Mutating a nanobody against a Halomonas ankyrin repeat protein

The target is an ankyrin repeat domain-containing protein from Halomonas sp. FME63, possibly a single domain of it.

Target sequence: MTRSYTATDFFQGPQLAMAEAIERNDMEVLRQGAEHGIDLHARGDRQITLMWFALLQENTDAIRTLVELGVH

Starting nanobody, numbered sequentially like the target: QVQLQESGGGLVEAGGSLRLSCLGSGLTSSLFEMGWFRQAPGKEREFVASITISSGSTNYADSVKGRFTISRDNAKNTVYLQMSSLKPEDTAVYYCAGISTSGKAVWGQGTQVTVSS

The two are predicted to dock like this:
Amino acid sequence: MTRSYTATDFFQGPQLAMAEAIERNDMEVLRQGAEHGIDLHARGDRQITLMWFALLQENTDAIRTLVELGVH
Amino acid sequence: QVQLQESGGGLVEAGGSLRLSCLGSGLTSSLFEMGWFRQAPGKEREFVASITISSGSTNYADSVKGRFTISRDNAKNTVYLQMSSLKPEDTAVYYCAGISTSGKAVWGQGTQVTVSS
Repeated sequence: MTRSYTATDFFQGPQLAMAEAIERNDMEVLRQGAEHGIDLHARGDRQITLMWFALLQENTDAIRTLVELGVH
Repeated sequence: QVQLQESGGGLVEAGGSLRLSCLGSGLTSSLFEMGWFRQAPGKEREFVASITISSGSTNYADSVKGRFTISRDNAKNTVYLQMSSLKPEDTAVYYCAGISTSGKAVWGQGTQVTVSS
């Protein structure tokens, strides 16, 4: 089954940029967001977090990166 | 290393209640967050509810808020989803998921919930 969820389904503002990075597997953008104080714990639409979005994307690199950045 | 097994699904009339269980086995102490997702035929898997293991903090999708309750039994390595006021649109395969402190994710195999009108 092809995935149909996108970052814009859930997130806006700086969290949207982080979710888009997850979609394209750009972990450096995710790390830079954390360094610049973007709230990686914030909840988007349907109360979803970046961590759960990464799980829905089946993106294990993003899950690991978020844990390394202190999201837990 | 960690395995999750759902149970408690079945056929229930609209307005009814059902409790799902997610039993963890293996290195379950490494899990810091667990949740429930569901997938109806022809649709994407969607978030339902989650619980942070250490704090007990919970979160719910808007579509189930007020009707579903996620909880954890600390002694049994089990997370529950208590579903009430069930509607036909709640019909789906329900999946348990967990995220470990090492950054690994695990899914259960799913349990079918069918809500008849």

Every structure and binding outcome here comes from computation, and none is a measurement.

1. What does mutating the binder's glutamate 33 to phenylalanine and isoleucine 99 to arginine do to affinity for the target? Prediction: it reduces it greatly. In the starting design, Glu33 in CDR1 hydrogen-bonds to the target's Trp52 and lies against it, while Ile99 in CDR3 touches the target's Met51 and Trp52. The candidate cannot be placed reliably on the target. Phenylalanine has no side-chain oxygen to accept a hydrogen bond, and arginine brings charge to a hydrophobic patch, so either could be responsible. The starting design remains the incumbent.

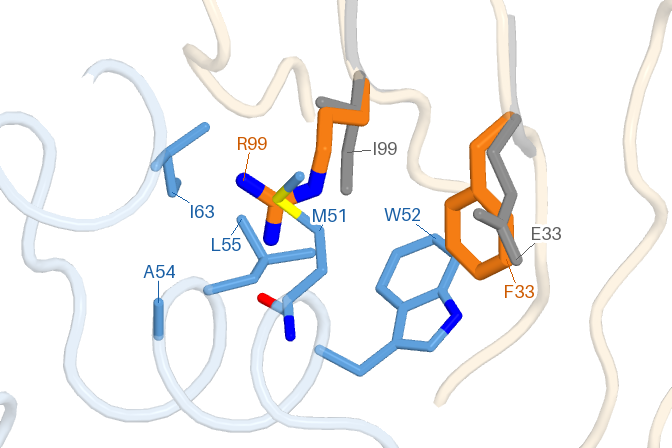
Glutamate 33 to phenylalanine and isoleucine 99 to arginine, overlaid on the earlier pose, with old side chains gray, new ones orange, and target residues including Met51 and Trp52 blue. Only one of the repeated predictions is pictured each time, with dashes for its possible hydrogen bonds; the text follows the consensus of the predictions, so the two can differ.

2. After mutating phenylalanine 32 to valine, does the binder hold the target more or less avidly? Prediction: far less avidly, it seems. The binder's Phe32, in CDR1, rests against the target's Val67 and His72, and with valine no dependable complex emerges. Valine is also hydrophobic but much shorter, which suggests that this position needs the reach or flat face of the ring. Phe32 stays.

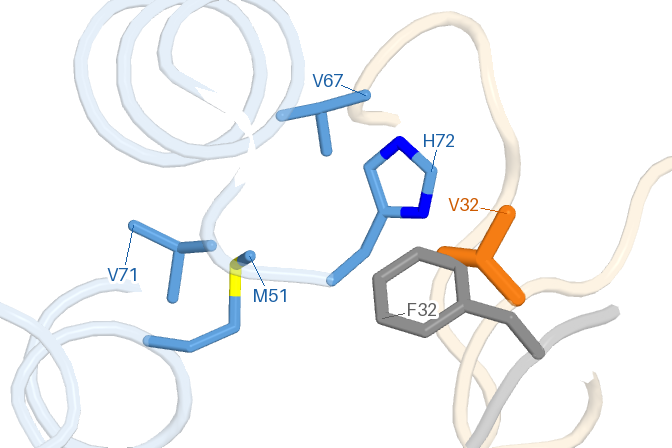
Phenylalanine 32 to valine, beside the target's Met51, Val67, Val71 and His72.

3. True or false: the candidate with alanine 97 to leucine binds less tightly than the incumbent. Prediction: true, and by a wide margin. The binder's Ala97, at the base of CDR3, only grazes the target's Trp52 and Leu55. That might look like a gap to fill, but the leucine candidate finds no convincing position on the target. The space probably suits a methyl group and little more, so the alanine is kept.

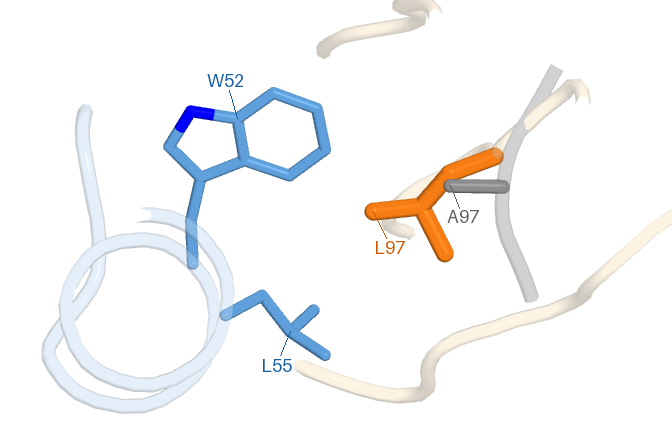
Alanine 97 to leucine, with the target's Trp52 and Leu55.

4. Does isoleucine 99 to leucine make this a weaker binder? Prediction: no, a stronger one. Either side chain meets Met51 and Trp52 on a target helix, so the differences lie nearby. The binder's Ala97 settles against the target's Trp52, and its Ala105 and Trp107 gain contact with the target's Leu55 and Leu56, respectively. Meanwhile the binder's Phe37 leaves the target's Leu55, and its Asn59 loses a hydrogen bond to the backbone of the target's Gln47. Moving the side chain's branch away from the backbone may let CDR3 sit more snugly. This candidate becomes the incumbent.

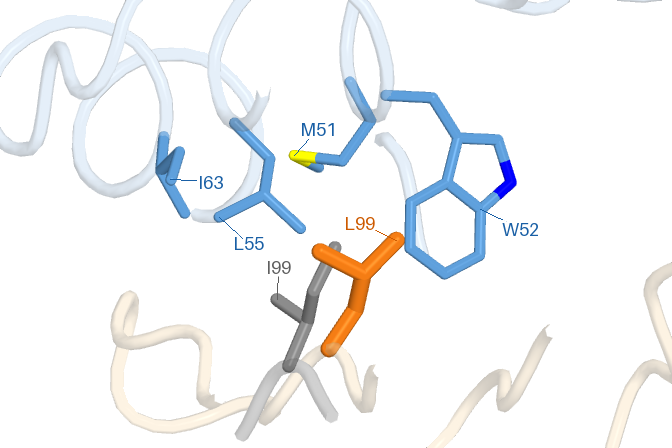
Isoleucine 99 to leucine, among the target's Met51, Trp52, Leu55 and Ile63.

5. Is it correct to say that threonine 101 to valine outperforms the incumbent in binding? Prediction: incorrect; it underperforms. The binder's Thr101, in CDR3, brushes the target's Val67 and His72, whereas valine brushes only Val67. The two side chains are nearly the same shape, so the hydroxyl may be useful at this edge of the interface, although such faint contacts leave the cause uncertain. Thr101 is retained.

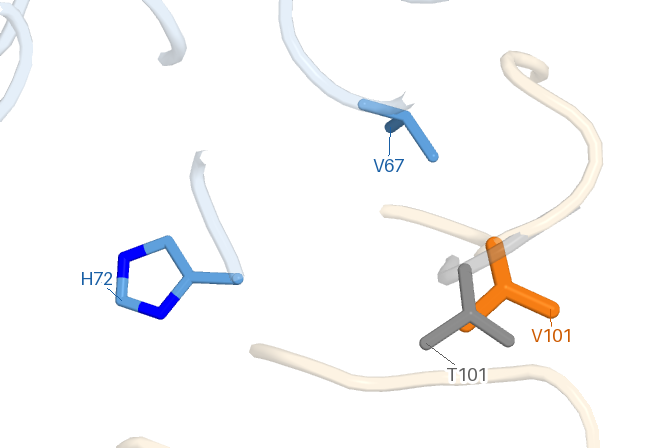
Threonine 101 to valine, near the target's Val67 and His72.

6. What happens to affinity when phenylalanine 32 is mutated to arginine? Prediction: it falls sharply. In the incumbent, the binder's Phe32 lies against the target's Met51, Val67 and His72, and the arginine candidate has no trustworthy bound arrangement. Arginine has the length that valine lacks, but ends in a charge that is costly to bury. Together the two results suggest a need for both bulk and hydrophobicity, and the incumbent stands.

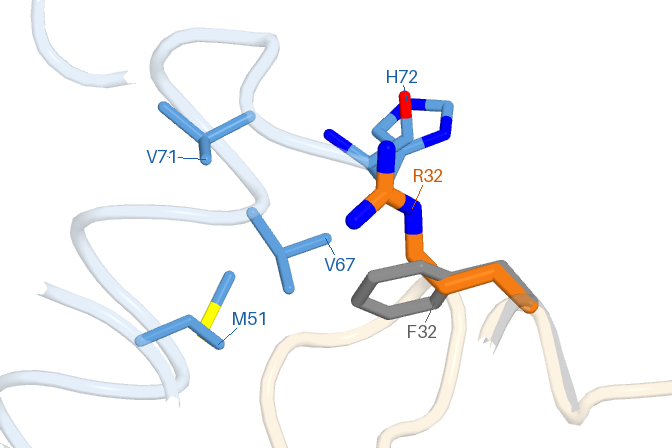
Phenylalanine 32 to arginine, overlaid on the earlier pose by the target's Met51, Val67, Val71 and His72.

7. With leucine 99 mutated to phenylalanine, is the target bound more or less avidly? Prediction: apparently neither; binding looks about the same. The ring keeps leucine's contacts with the target's Met51 and Trp52 and extends to its Leu55 and Ile63. The patch seems to have room for a larger hydrophobic group, but the contacts do not explain why covering more of it brings no gain. Leu99 stays.

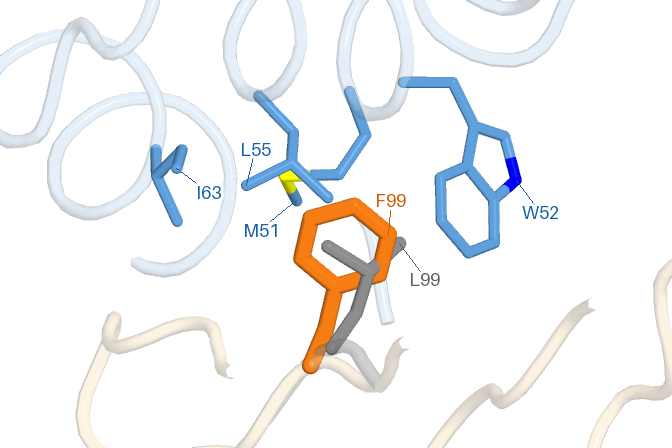
Leucine 99 to phenylalanine, with the target's Met51, Trp52, Leu55 and Ile63.

8. True or false: asparagine 59 to threonine gives looser binding than the incumbent's. Prediction: false; binding is tighter. The binder's Asn59, in CDR2, touches and hydrogen-bonds to Arg43 in a target loop. Threonine does both and also rests against the target's Gln47. Its hydroxyl can serve the polar role while its methyl offers extra surface, a plausible reason for the gain. Thr59 is carried into the new incumbent.

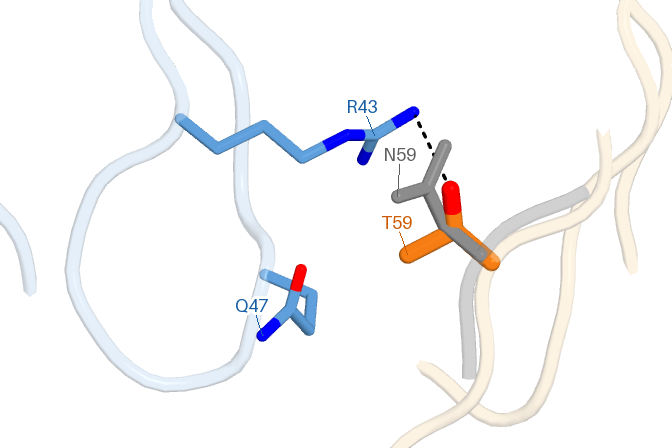
Asparagine 59 to threonine, beside the target's Arg43 and Gln47.

9. Do threonine 52 to isoleucine and lysine 104 to arginine together weaken the binder? Prediction: no, they strengthen it. The binder's position 52, in CDR2, has no lasting contact with the target as either residue. Its position 104, in CDR3, merely skims the target's Ile63 before and after. The contacts therefore do not account for the improvement, and neither mutation can be credited alone. Both pass into the incumbent.

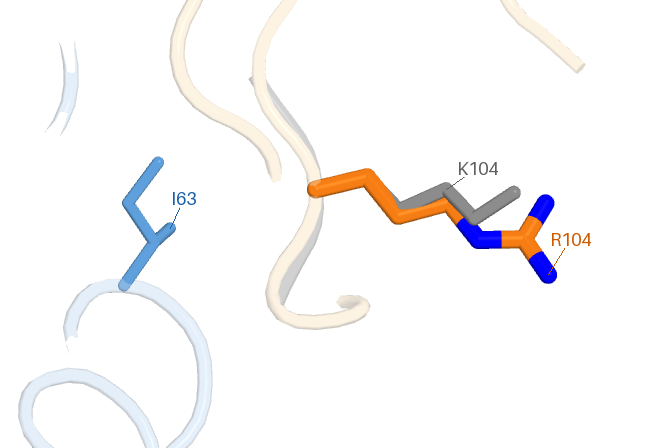
Lysine 104 to arginine, near the target's Ile63.

10. Would it be correct to say that threonine 59 to asparagine with threonine 101 to leucine outperforms the incumbent? Prediction: incorrect; it falls far short. Asn59 still touches the target's Arg43, but loses the hydrogen bond to it and the contact with the target's Gln47. The binder's Glu33 also loses a salt bridge that it now makes with that arginine. Leu101 presses more firmly on the target's His72, and the binder's Phe32 and Leu99 pick up the target's Val67 and Leu55, respectively. Added hydrophobic contact apparently cannot offset the polar losses, though leucine may carry its own cost. Neither mutation is kept.

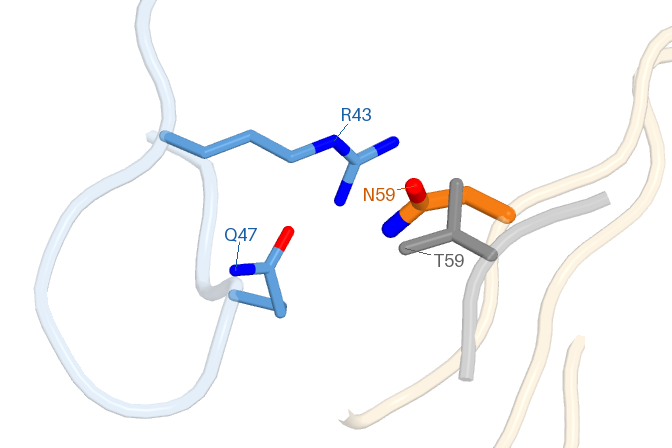
Threonine 59 to asparagine, with the target's Arg43 and Gln47.

11. What does leucine 99 to tryptophan do to affinity? Prediction: it leaves it essentially alone. Besides the target's Met51 and Trp52, the large ring reaches its Leu55, Val67, Val71 and His72. The binder's Trp107 gains a hydrogen bond to the backbone of the target's Leu55, and the binder's Arg45 comes against the target's Tyr5, but Ala97 on the binder loses touch with the target's Trp52. As with phenylalanine, a broader footprint brings no advantage, perhaps because fitting the ring has an offsetting cost. The incumbent keeps Leu99.

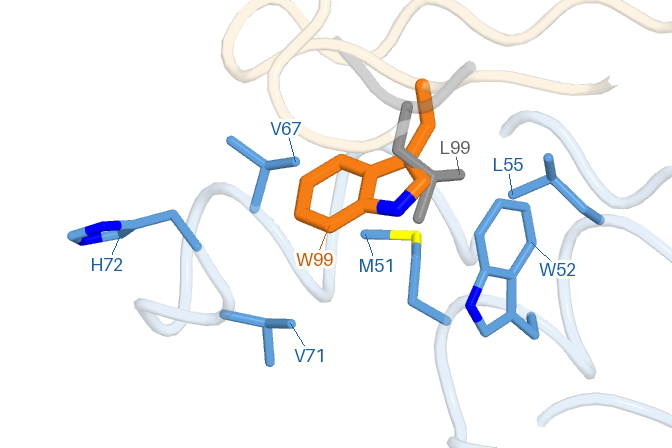
Leucine 99 to tryptophan, among the target's Met51, Trp52, Leu55, Val67, Val71 and His72.

12. After methionine 34 to arginine and threonine 59 to asparagine, is binding more or less avid? Prediction: much less avid, it seems. The binder's Met34, in CDR1, hardly meets the target's Trp52, while Thr59 engages the target's Arg43 and Gln47. The candidate yields no credible complex. Earlier designs with Asn59 do form one, which casts suspicion on Arg34 without isolating it. That position usually points into a nanobody's core, where a charge could disturb the fold. Both mutations are dropped.

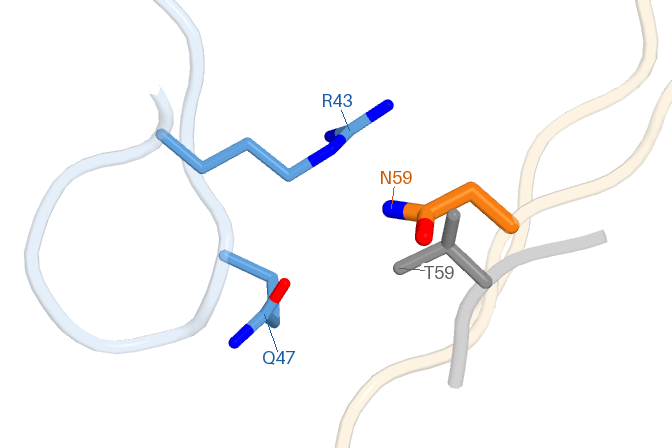
Threonine 59 to asparagine, shown by the target's Arg43 and Gln47.

13. True or false: with alanine 105 to glycine, the binder grips less tightly than the incumbent. Prediction: false; it grips more tightly. The binder's Ala105, in CDR3, sits against the target's Leu55, whereas glycine only lightly touches Leu55 and the target's Ile63. The binder's Leu99, however, now reaches Leu55. Removing the methyl may make room for that contact, or free the loop's backbone to fit better. This candidate takes over as the incumbent.

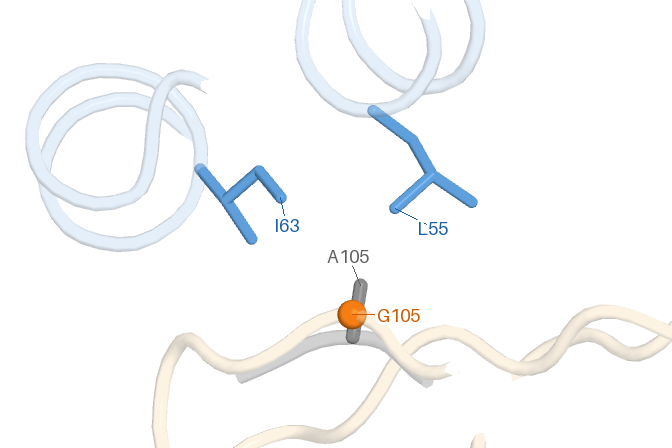
Alanine 105 to glycine, beside the target's Leu55 and Ile63.

14. Do threonine 59 to serine and glycine 103 to methionine make a weaker binder? Prediction: yes, a much weaker one. Serine keeps the hydrogen bond to the target's Arg43 but, lacking the methyl, no longer nestles against it or the target's Gln47. The binder's Gly103, in CDR3, skirts Thr60, Ile63, Arg64 and Val67 along a target helix. Methionine there leans on the target's Arg64, Val67 and Glu68, and the binder's Phe32 gains contact with that valine. Lost contact at 59, lost flexibility at 103, or both could outweigh these additions. The incumbent is unchanged.

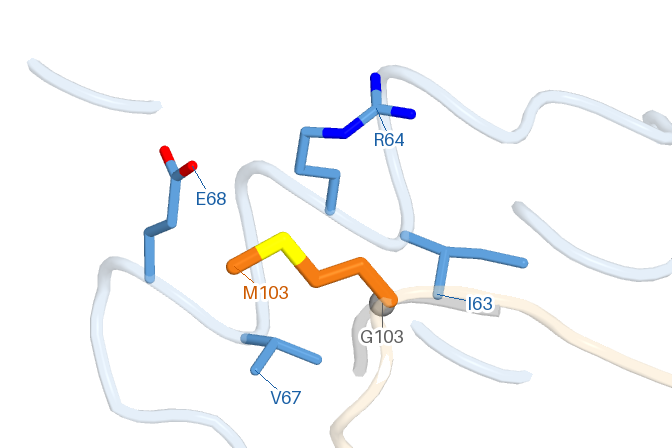
Glycine 103 to methionine, with the target's Ile63, Arg64, Val67 and Glu68.

15. Is it correct that alanine 97 to methionine with threonine 101 to leucine outperforms the incumbent? Prediction: incorrect; it underperforms badly. The binder's Ala97 now touches the target's Trp52, and its Thr101 touches the target's His72. With both enlarged, the candidate has no well-defined place on the target. Crowding at 97 would agree with the earlier leucine result there, but Leu101 also appears in another poor candidate, so the blame cannot be divided. Neither is adopted.

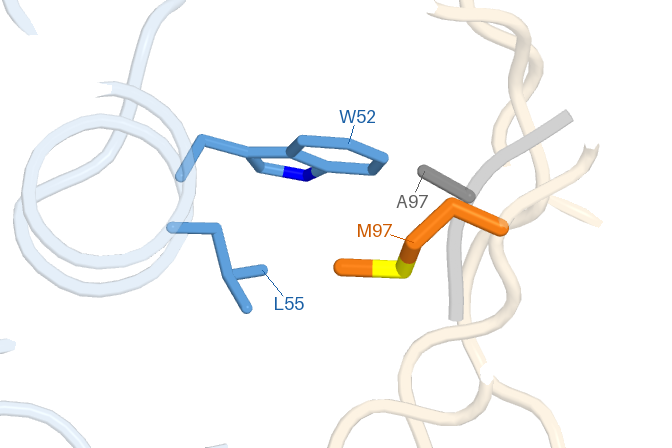
Alanine 97 to methionine, near the target's Trp52 and Leu55.

16. How does glutamate 33 to tyrosine affect affinity? Prediction: it reduces it severely. The binder's Glu33 forms a salt bridge with the target's Arg43, and both hydrogen-bonds to and lies against the target's Trp52. With tyrosine, the binding arrangement is left unresolved. Its hydroxyl can form hydrogen bonds, but it sits on a bulky ring and carries no charge. This single mutation suggests that the carboxylate matters, in keeping with the earlier candidate containing Phe33. Glu33 stays.

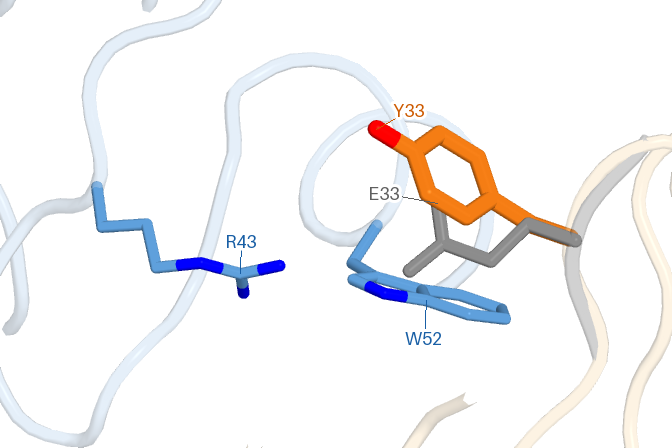
Glutamate 33 to tyrosine, overlaid on the earlier pose with the target's Arg43 and Trp52.

17. After glycine 103 to lysine, does the binder hold the target more or less avidly? Prediction: less avidly, it seems. Where glycine passes lightly over the target's helix, lysine lies against the target's Arg64, Val67 and Glu68 and forms a salt bridge with that glutamate. An exposed salt bridge is often worth little, and the nearby arginine may repel the lysine. Since the methionine candidate also fares poorly, the loop may simply need glycine's small size or backbone freedom. The mutation is not kept.

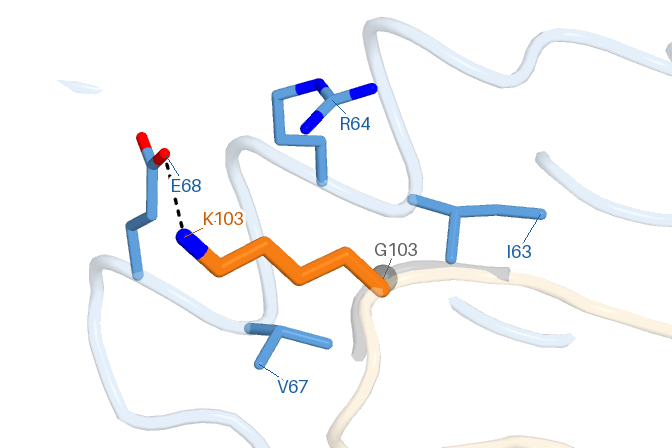
Glycine 103 to lysine, beside the target's Ile63, Arg64, Val67 and Glu68.

The best design overall is candidate 13, which has a confidently modelled interface and is predicted to bind far better than the starting nanobody. It carries threonine 52 to isoleucine, asparagine 59 to threonine, isoleucine 99 to leucine, lysine 104 to arginine and alanine 105 to glycine.

Final sequence: QVQLQESGGGLVEAGGSLRLSCLGSGLTSSLFEMGWFRQAPGKEREFVASIIISSGSTTYADSVKGRFTISRDNAKNTVYLQMSSLKPEDTAVYYCAGLSTSGRGVWGQGTQVTVSS

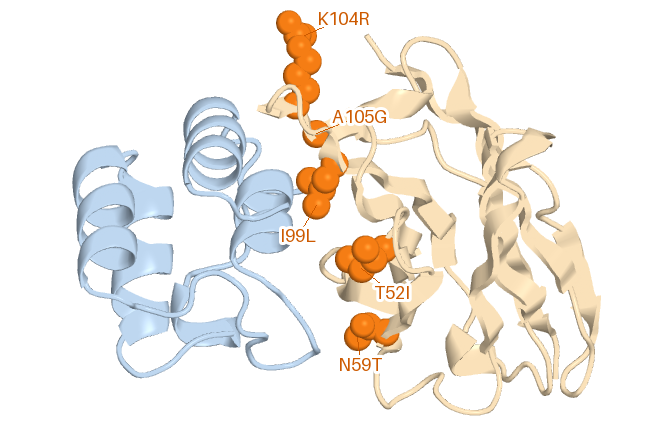
The whole final complex, with the target pale blue, the binder pale orange, and side chains that differ from the start as orange spheres.

What does this target want from a binder? The predictions favor hydrophobic cover for its helical Met51, Trp52, Leu55 and Leu56, bordered by polar partners for its Arg43. On the binder, that means a large nonpolar ring at 32, glutamate at 33 to link the target's Arg43 and Trp52, and threonine at 59 to combine a hydrogen bond with close contact. Leucine suffices at 99, where aromatic rings are tolerated without benefit. The binder's framework completes the surface, though no candidate tests it: Phe37 and Trp107 meet the same target helix, Phe47 meets the target's Gln47 and Ile48, and Glu44 and Arg45 meet its Tyr5.

Elsewhere in CDR3 the predictions favor small residues, with alanine at 97, threonine at 101 and glycine at 103 and 105, while Ile52 and Arg104 on the binder are supported only as a pair. They argue against shrinking or charging position 32, putting a ring at 33, enlarging 97, or adding a long side chain at 103 for the sake of more contact.